Nanobody design against a Flavobacterium GLPGLI family protein

This site on a GLPGLI family protein from Flavobacterium posed a mixed chemical problem. Its strands offered backbone hydrogen-bonding groups among aromatic and aliphatic side chains, while the neighbouring loops carried acidic residues. A binder had to cover the greasy surface without leaving those polar groups buried and unpaired.

Target sequence: MINKSVLLFLFLSLTTFSQNNFDFVKINYKSFLLDEREEYGCFLYEETTLVTSNLKSFYYEKARDTIIQTMSMGEMDNTSATYNFTYFKDFEKKQVYLNRDYGLKKIIIDSTNNIKWEITKNRKKVMGYSCQEAKGVFRGRNYKAYFLKDIPISNGPFKFDGLPGIILKVQSDDGSVNIEAYEIEYNKDVKFNFSNPFEGKDTATWYEFKEFYKRRLEKVKNYNPEDGMSFSIPIGYIEKFVDE

Starting nanobody sequence: QVQLVESGGGSVQAGGSLRLSCAASGNVSKLLLMGWFRQGPGKEREGVASIVKEIDYTYYTDSVKGRFTISQDNAKNTIYLQMNSLKPEDTAMYFCAGATLGRILLLAAKFYDYWGRGTQVTVSS

The two are predicted to dock like this:
Amino acid sequence: MINKSVLLFLFLSLTTFSQNNFDFVKINYKSFLLDEREEYGCFLYEETTLVTSNLKSFYYEKARDTIIQTMSMGEMDNTSATYNFTYFKDFEKKQVYLNRDYGLKKIIIDSTNNIKWEITKNRKKVMGYSCQEAKGVFRGRNYKAYFLKDIPISNGPFKFDGLPGIILKVQSDDGSVNIEAYEIEYNKDVKFNFSNPFEGKDTATWYEFKEFYKRRLEKVKNYNPEDGMSFSIPIGYIEKFVDE
Amino acid sequence: QVQLVESGGGSVQAGGSLRLSCAASGNVSKLLLMGWFRQGPGKEREGVASIVKEIDYTYYTDSVKGRFTISQDNAKNTIYLQMNSLKPEDTAMYFCAGATLGRILLLAAKFYDYWGRGTQVTVSS
């Protein structure tokens, strides 16, 4: 009964809020991420969720829905995201906070609206919606994004934002990044706590993170594998942390 | 609960071509990946080609790039391996494999959950 009640509520929310009369939206994405480095042939599948208003958002692995829902009711420890990543955006401060730190052990602060988009005349259907195409470059890749003006929230999955509507699909030209929405929930008169879950935590700037990553990468490159050990560092899959 | 059945193996002269097929049945909706692996005499099983089914992304081991092509027919839940310009070193038992894990190396056998029985490919000089 609880699951049927939740499903009914979601369907009613979709029909009643399709005219931009909502406080926030929740969007579920599928991500197919590939490591373009030939030697690894790596594949990562993630399901992620964006909960967003015009001013603030959470973007996280879908497995964390229970934790995020608890935070919105003012209850939980949001620092337990070590393996389930969380990105918090504050558009008034133009900041993105993330706990995906690659060993830095600090909350990383990055910027919103970090992409210069070229909106094209091309359109593509996503979930049956006719979306507008935009092209942009972000940290080592060329992207096409598909956004829906009918949801006039300038946000999207991961660090993709800055278009005049919600981004429902992102695809890199090299084929390595593939993110597509599969579910939209409209919410009105439902309280959601958009407080920064990383308030008071130890932080680093994006520049400091990149310098940390460069030094760690150099340490791995100087490692001699002849003793039978192999050593690698994780990559971002979506954004490149070092210049080519 | 996923069954994989290979077909299309056989013997061919060097420079020839063969096309392998692998039909998937059962609970196929959970497969994120399918691929081809091979095992030559006295050798470890090695990855040949794989495909990320939803986005039709293909990946190949270096020794077959430009000669082999993996493809799929989603209506038939089938993948194919078109093998051209065959060499004697391509002689092996070829296995179809499927994976449901969301974080893997595309050509590493240990990440694939489902396996076919194999089909023999023999390339004579």

All structures and outcomes here came from computational prediction, and none was measured in a laboratory. Residues are numbered sequentially along each chain, without an antibody numbering scheme.

In the starting model, the binder's CDR3 paired with a target strand, its Gly102, Ile104 and Leu106 making backbone hydrogen bonds to the target's Tyr45, Phe43 and Gly41, respectively. CDR1 lay against target Phe43 and Tyr45, and CDR2 covered a patch that included target Phe32 and Leu34. Each mutant was made from the running best and compared with it.

The I104R mutation in CDR3 was predicted to weaken binding. Like the isoleucine, arginine hydrogen-bonded through its backbone to the target's Phe43 and packed against that residue. The contacts therefore did not explain the loss, although placing a flexible, charged side chain in a nonpolar spot may have been costly.

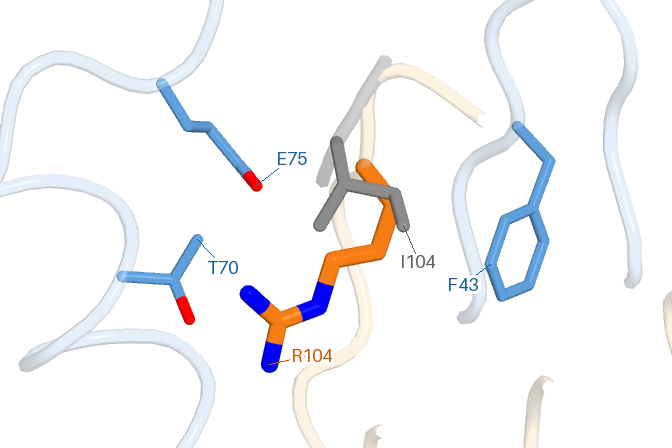
I104R near target Phe43, Thr70 and Glu75, with the old binder laid onto the new pose, the old side chain gray, the new one orange and target residues blue. Here and below, any dashes link polar atoms that lie close in one sampled model; a bond that most other predictions lack is treated as absent in the text.

With L32I in CDR1, predicted binding was weaker. Isoleucine still touched the target's Phe43 and Tyr45, but the binder's Ile104 lost its packing against Phe43. Moving the side-chain branch closer to the backbone may have disturbed how the binder's loops fitted together around that ring.

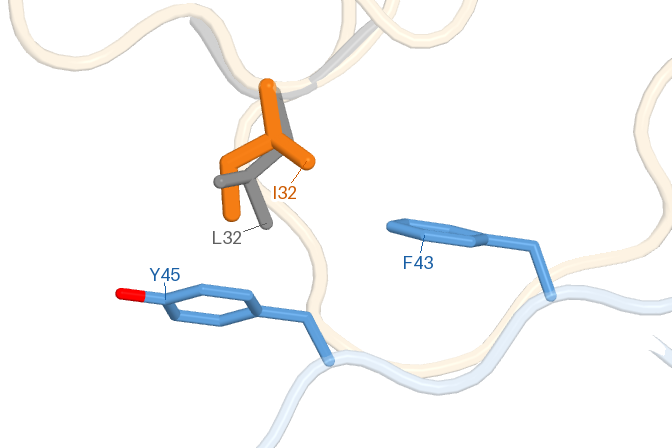
L32I beside target Phe43 and Tyr45, with the old binder laid onto the new pose.

V52I, in CDR2, was expected to hurt. Both side chains rested on the target's Phe32 and Phe43, and elsewhere the binder's Arg103 gained a salt bridge to target Glu46. Nothing in those contacts accounted for the decline, though the extra carbon may have crowded a space that valine already filled.

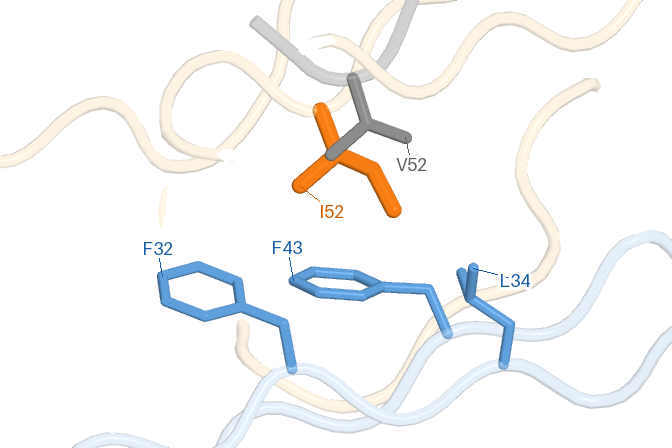
V52I among target Phe32, Leu34 and Phe43.

L106W in CDR3 was predicted to weaken binding greatly. Leucine had made a backbone hydrogen bond to the target's Gly41 and packed against Gly41 and Phe43. With tryptophan, the model could not place the binder reliably, so no new contacts could be read. The large indole may simply not have fitted.

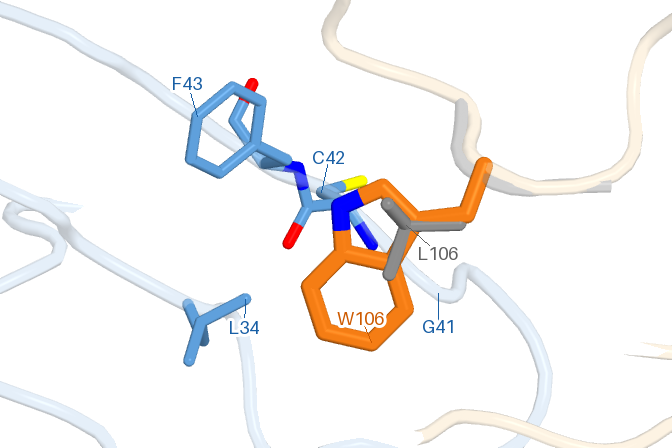
L106W laid onto the earlier design's pose, near target Leu34, Gly41, Cys42 and Phe43.

Predicted binding was stronger with I104V, which became the running best. Valine kept the backbone hydrogen bond and the packing with the target's Phe43, so the contacts offered no direct explanation. It retained the beta branching that suits a strand while shedding a carbon, which perhaps let CDR3 settle more comfortably.

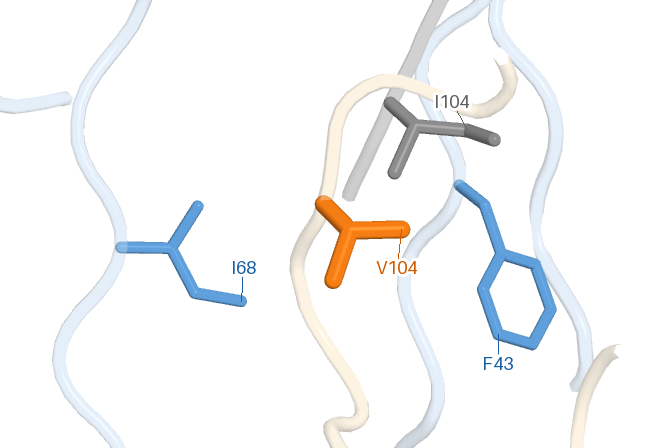
I104V with target Phe43 and Ile68.

R103S, one position earlier in CDR3, was expected to hurt. In the running best, the arginine lay against the target's Leu44 and Ile68, whereas serine only grazed Phe43 and Leu44. Arginine's long hydrocarbon stem can serve as a packing surface, and serine was probably too short to replace it.

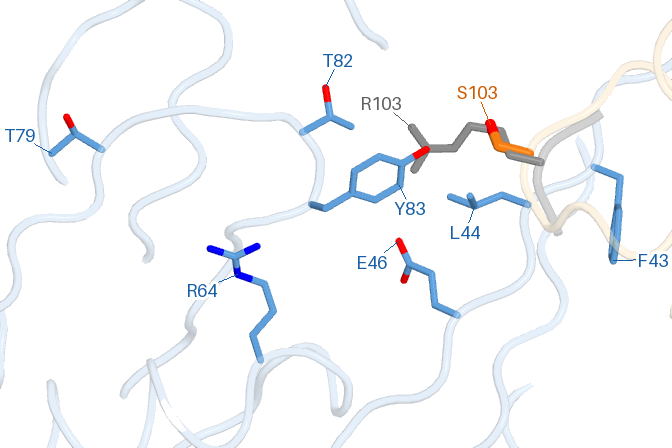
R103S with target Phe43, Leu44, Glu46 and Arg64.

The L106F mutant had weaker predicted binding. Phenylalanine preserved leucine's backbone bond to the target's Gly41 and its packing on Gly41 and Phe43, and also reached Leu34 and Cys42. Touching more of the target brought no benefit, which suggested that a flat, rigid ring matched this surface less well than leucine.

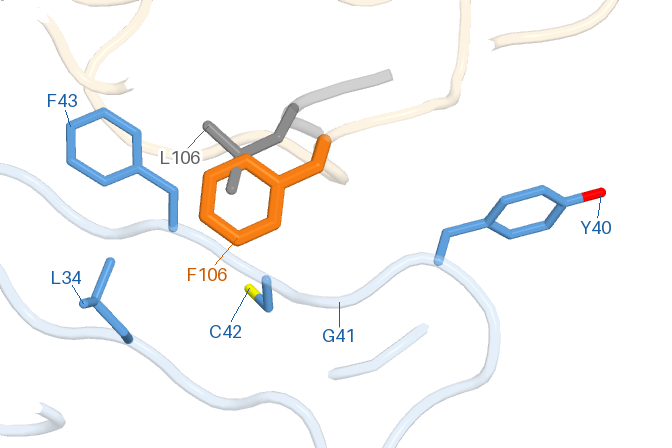
L106F among target Leu34, Tyr40, Gly41, Cys42 and Phe43.

Y59T in CDR2 was expected to hurt badly. The tyrosine had hydrogen-bonded to the backbone of the target's Glu38 and Gly41 and packed against Gly41. Threonine made no consistent contact, and the binder's pose shifted. The shorter side chain apparently could not span the gap to this target loop.

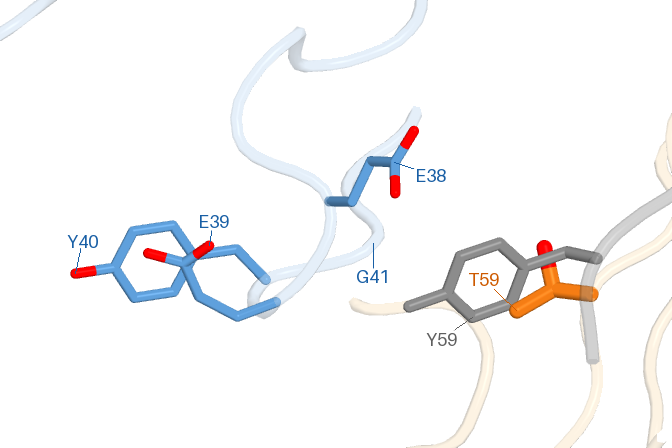
Y59T facing target Glu38, Glu39, Tyr40 and Gly41.

R103L was predicted to weaken binding. Leucine kept the arginine's contact with the target's Leu44 but not the one with Ile68, and the pose moved. Since neither serine nor leucine matched it, arginine seemed to supply something beyond nonpolar surface, perhaps reach or a charged tip.

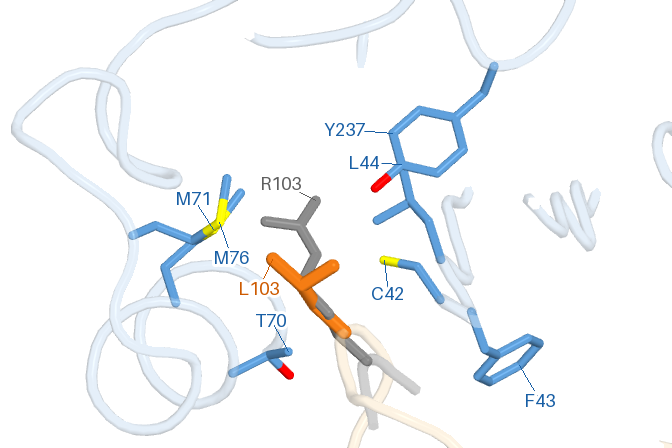
R103L with target Cys42, Phe43, Leu44 and Met76.

Predicted binding fell sharply with L32R. Where the binder's leucine had touched both Phe43 and Tyr45 of the target, arginine retained only Tyr45. Bringing a charge to this aromatic patch while giving up the Phe43 contact was plausibly a greater disruption than the change of shape in L32I.

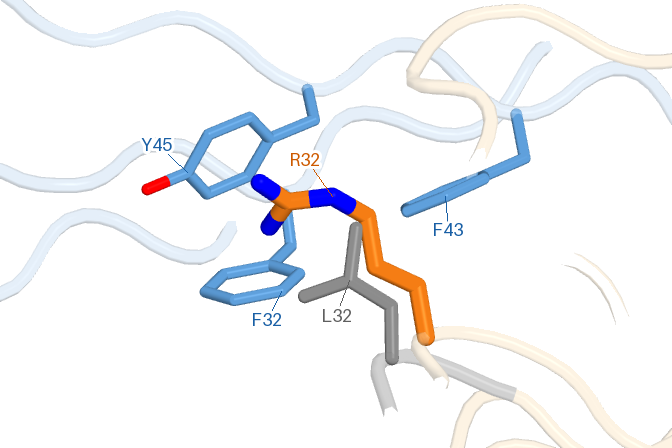
L32R near target Phe32, Phe43 and Tyr45.

G102L in CDR3 was expected to hurt. The backbone hydrogen bond to the target's Tyr45 survived, and leucine added packing against the same residue, so the contacts left the result unexplained. Glycine can adopt backbone angles that are unfavorable for other residues, and the loop may have relied on that freedom.

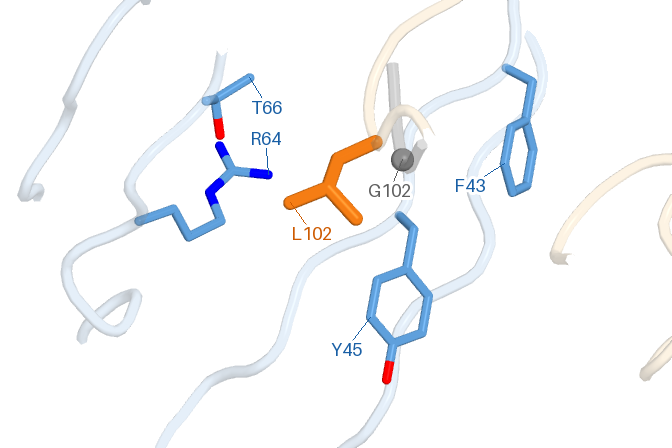
G102L beside target Phe43, Tyr45, Arg64 and Thr66.

Y59H was predicted to strengthen binding and joined I104V in the running best. The pose shifted, and tyrosine's hydrogen bonds to the backbone of target Glu38 and Gly41 gave way to a histidine hydrogen bond with Glu36. Histidine also packed against Glu36 and stayed on Gly41. Unlike threonine, it offered a polar ring able to reach the acidic loop, a likely reason for the gain.

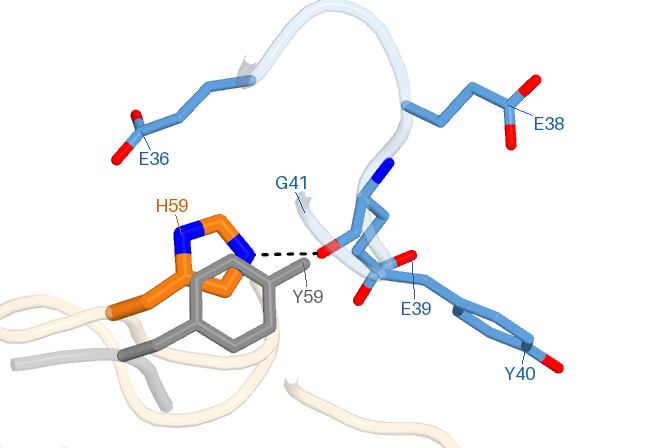
Y59H with target Glu36, Glu38, Glu39, Tyr40 and Gly41.

With R103Y, predicted binding was weaker. Tyrosine packed against the target's Leu44 as arginine had, but contacts changed elsewhere. The binder's His59 gained a hydrogen bond to the backbone of target Gly41 while losing its bond and packing with Glu36, and binder Leu32 came away from target Phe43. The ring may have unsettled the wider interface.

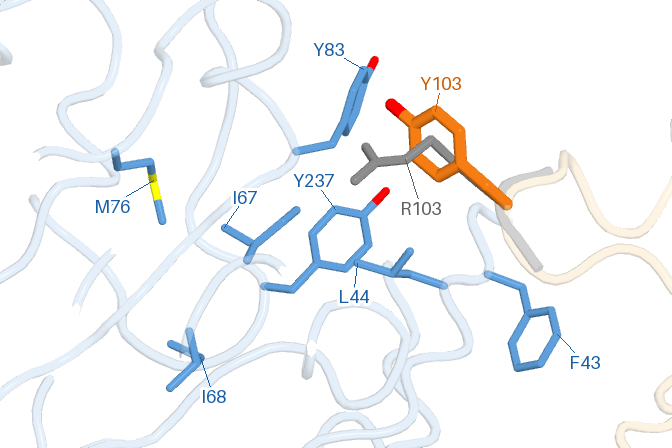
R103Y near target Phe43, Leu44, Ile68 and Tyr83.

L106I was expected to hurt severely. Isoleucine kept the backbone bonds that leucine now made to the target's Tyr40 and Gly41, still packed on Gly41 and Phe43, and added Cys42. These contacts gave no reason for so large a loss. As the two residues are isomers, the position of the branch probably mattered.

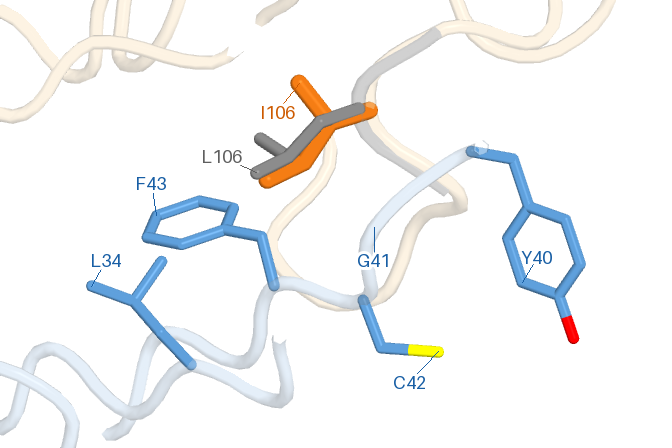
L106I among target Leu34, Tyr40, Gly41, Cys42 and Phe43.

The CDR3 mutation L105K was expected to help, and it was carried forward with I104V and Y59H. Leucine had packed against the target's Tyr40 and Cys42, while lysine touched only Tyr40 and formed no salt bridge. The contacts did not explain the gain. Possibly the lysine stem covered the ring adequately while its charged end stayed in water near the acidic loop.

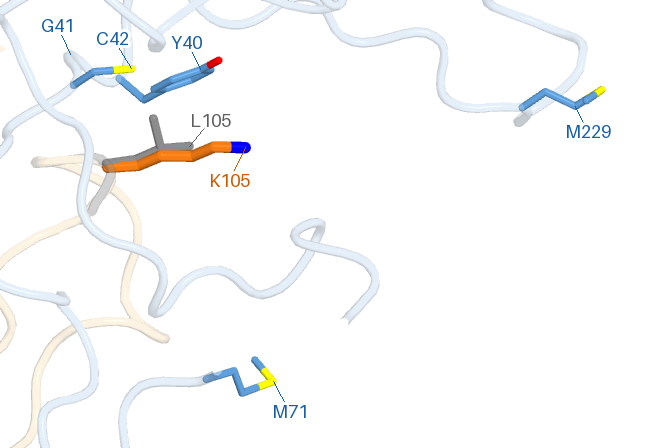
L105K with target Tyr40, Gly41, Cys42 and Met71.

V104F gave much weaker predicted binding. Phenylalanine maintained valine's backbone bond and packing with the target's Phe43, but the binder's Leu32 lost contact with that ring. The added bulk may have displaced its neighbour. This fitted the results at binder position 104, where valine, the smallest residue tried, fared best.

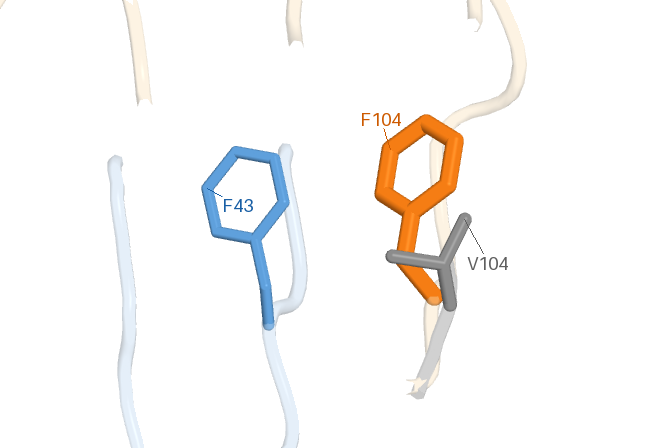
V104F against target Phe43.

L106N was predicted to weaken binding substantially. Asparagine held on to the target's Gly41 but lost leucine's backbone bond to Tyr40 and its packing on Phe43. As the pose shifted, binder Tyr57 and His59 lost their hydrogen bonds to target Glu36, and Tyr57 left target Gly175. New packing of binder Ile55 on target Leu34, and of His59 on target Tyr40, did not compensate. Asparagine branches like leucine, so the result suggested that nonpolar character mattered as well as shape.

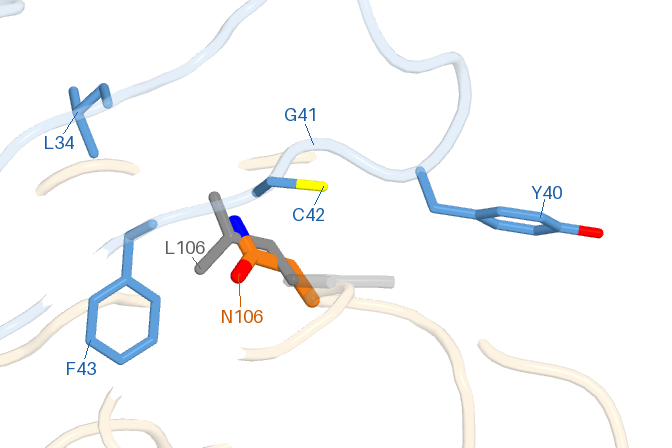
L106N near target Leu34, Tyr40, Gly41, Cys42 and Phe43.

The best design overall combined Y59H, I104V and L105K. Its predicted binding was far stronger than that of the starting nanobody, and its interface was modelled with confidence.

Final nanobody sequence: QVQLVESGGGSVQAGGSLRLSCAASGNVSKLLLMGWFRQGPGKEREGVASIVKEIDYTHYTDSVKGRFTISQDNAKNTIYLQMNSLKPEDTAMYFCAGATLGRVKLLAAKFYDYWGRGTQVTVSS

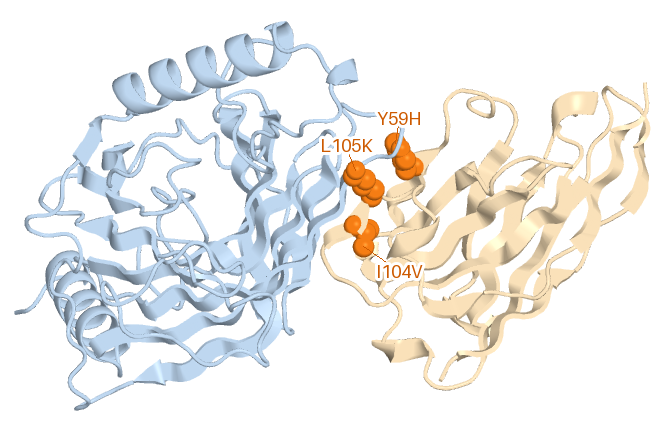
The whole final complex, with the target pale blue, the binder pale orange and the side chains that differ from the start as orange spheres.

Taken together, the predictions favored a binder that paired its CDR3 backbone with the target's Tyr40, Gly41, Phe43 and Tyr45, through binder residues 102, 104, 106 and 107. They also favored closely fitted aliphatic side chains around target Phe43: leucine at binder positions 32 and 106, and valine at 52 and 104. Binder Leu33 shared that patch but was not varied. Glycine was preferred at 102, and long, basic side chains at 103 and 105, where arginine lay on target Leu44 and lysine on target Tyr40.

At the acidic loop, the predictions favored a polar ring at binder position 59, with histidine best among the residues tried. In the final model, binder His59 and Tyr57 hydrogen-bonded to target Glu36, and framework Thr61 did so to target Glu39. Binder Asp62 made a backbone hydrogen bond with Glu39 but also brought a like charge close to it, an arrangement left untested.

The changes to avoid, by these predictions, were arginine at binder positions 32 and 104, aromatic bulk at 104 and 106, asparagine at 106, and a side chain as short as threonine at 59. Even isoleucine was a poor substitute at 32, 52 and 106. Around target Phe43, the predictions favored an exact fit over a larger contact surface.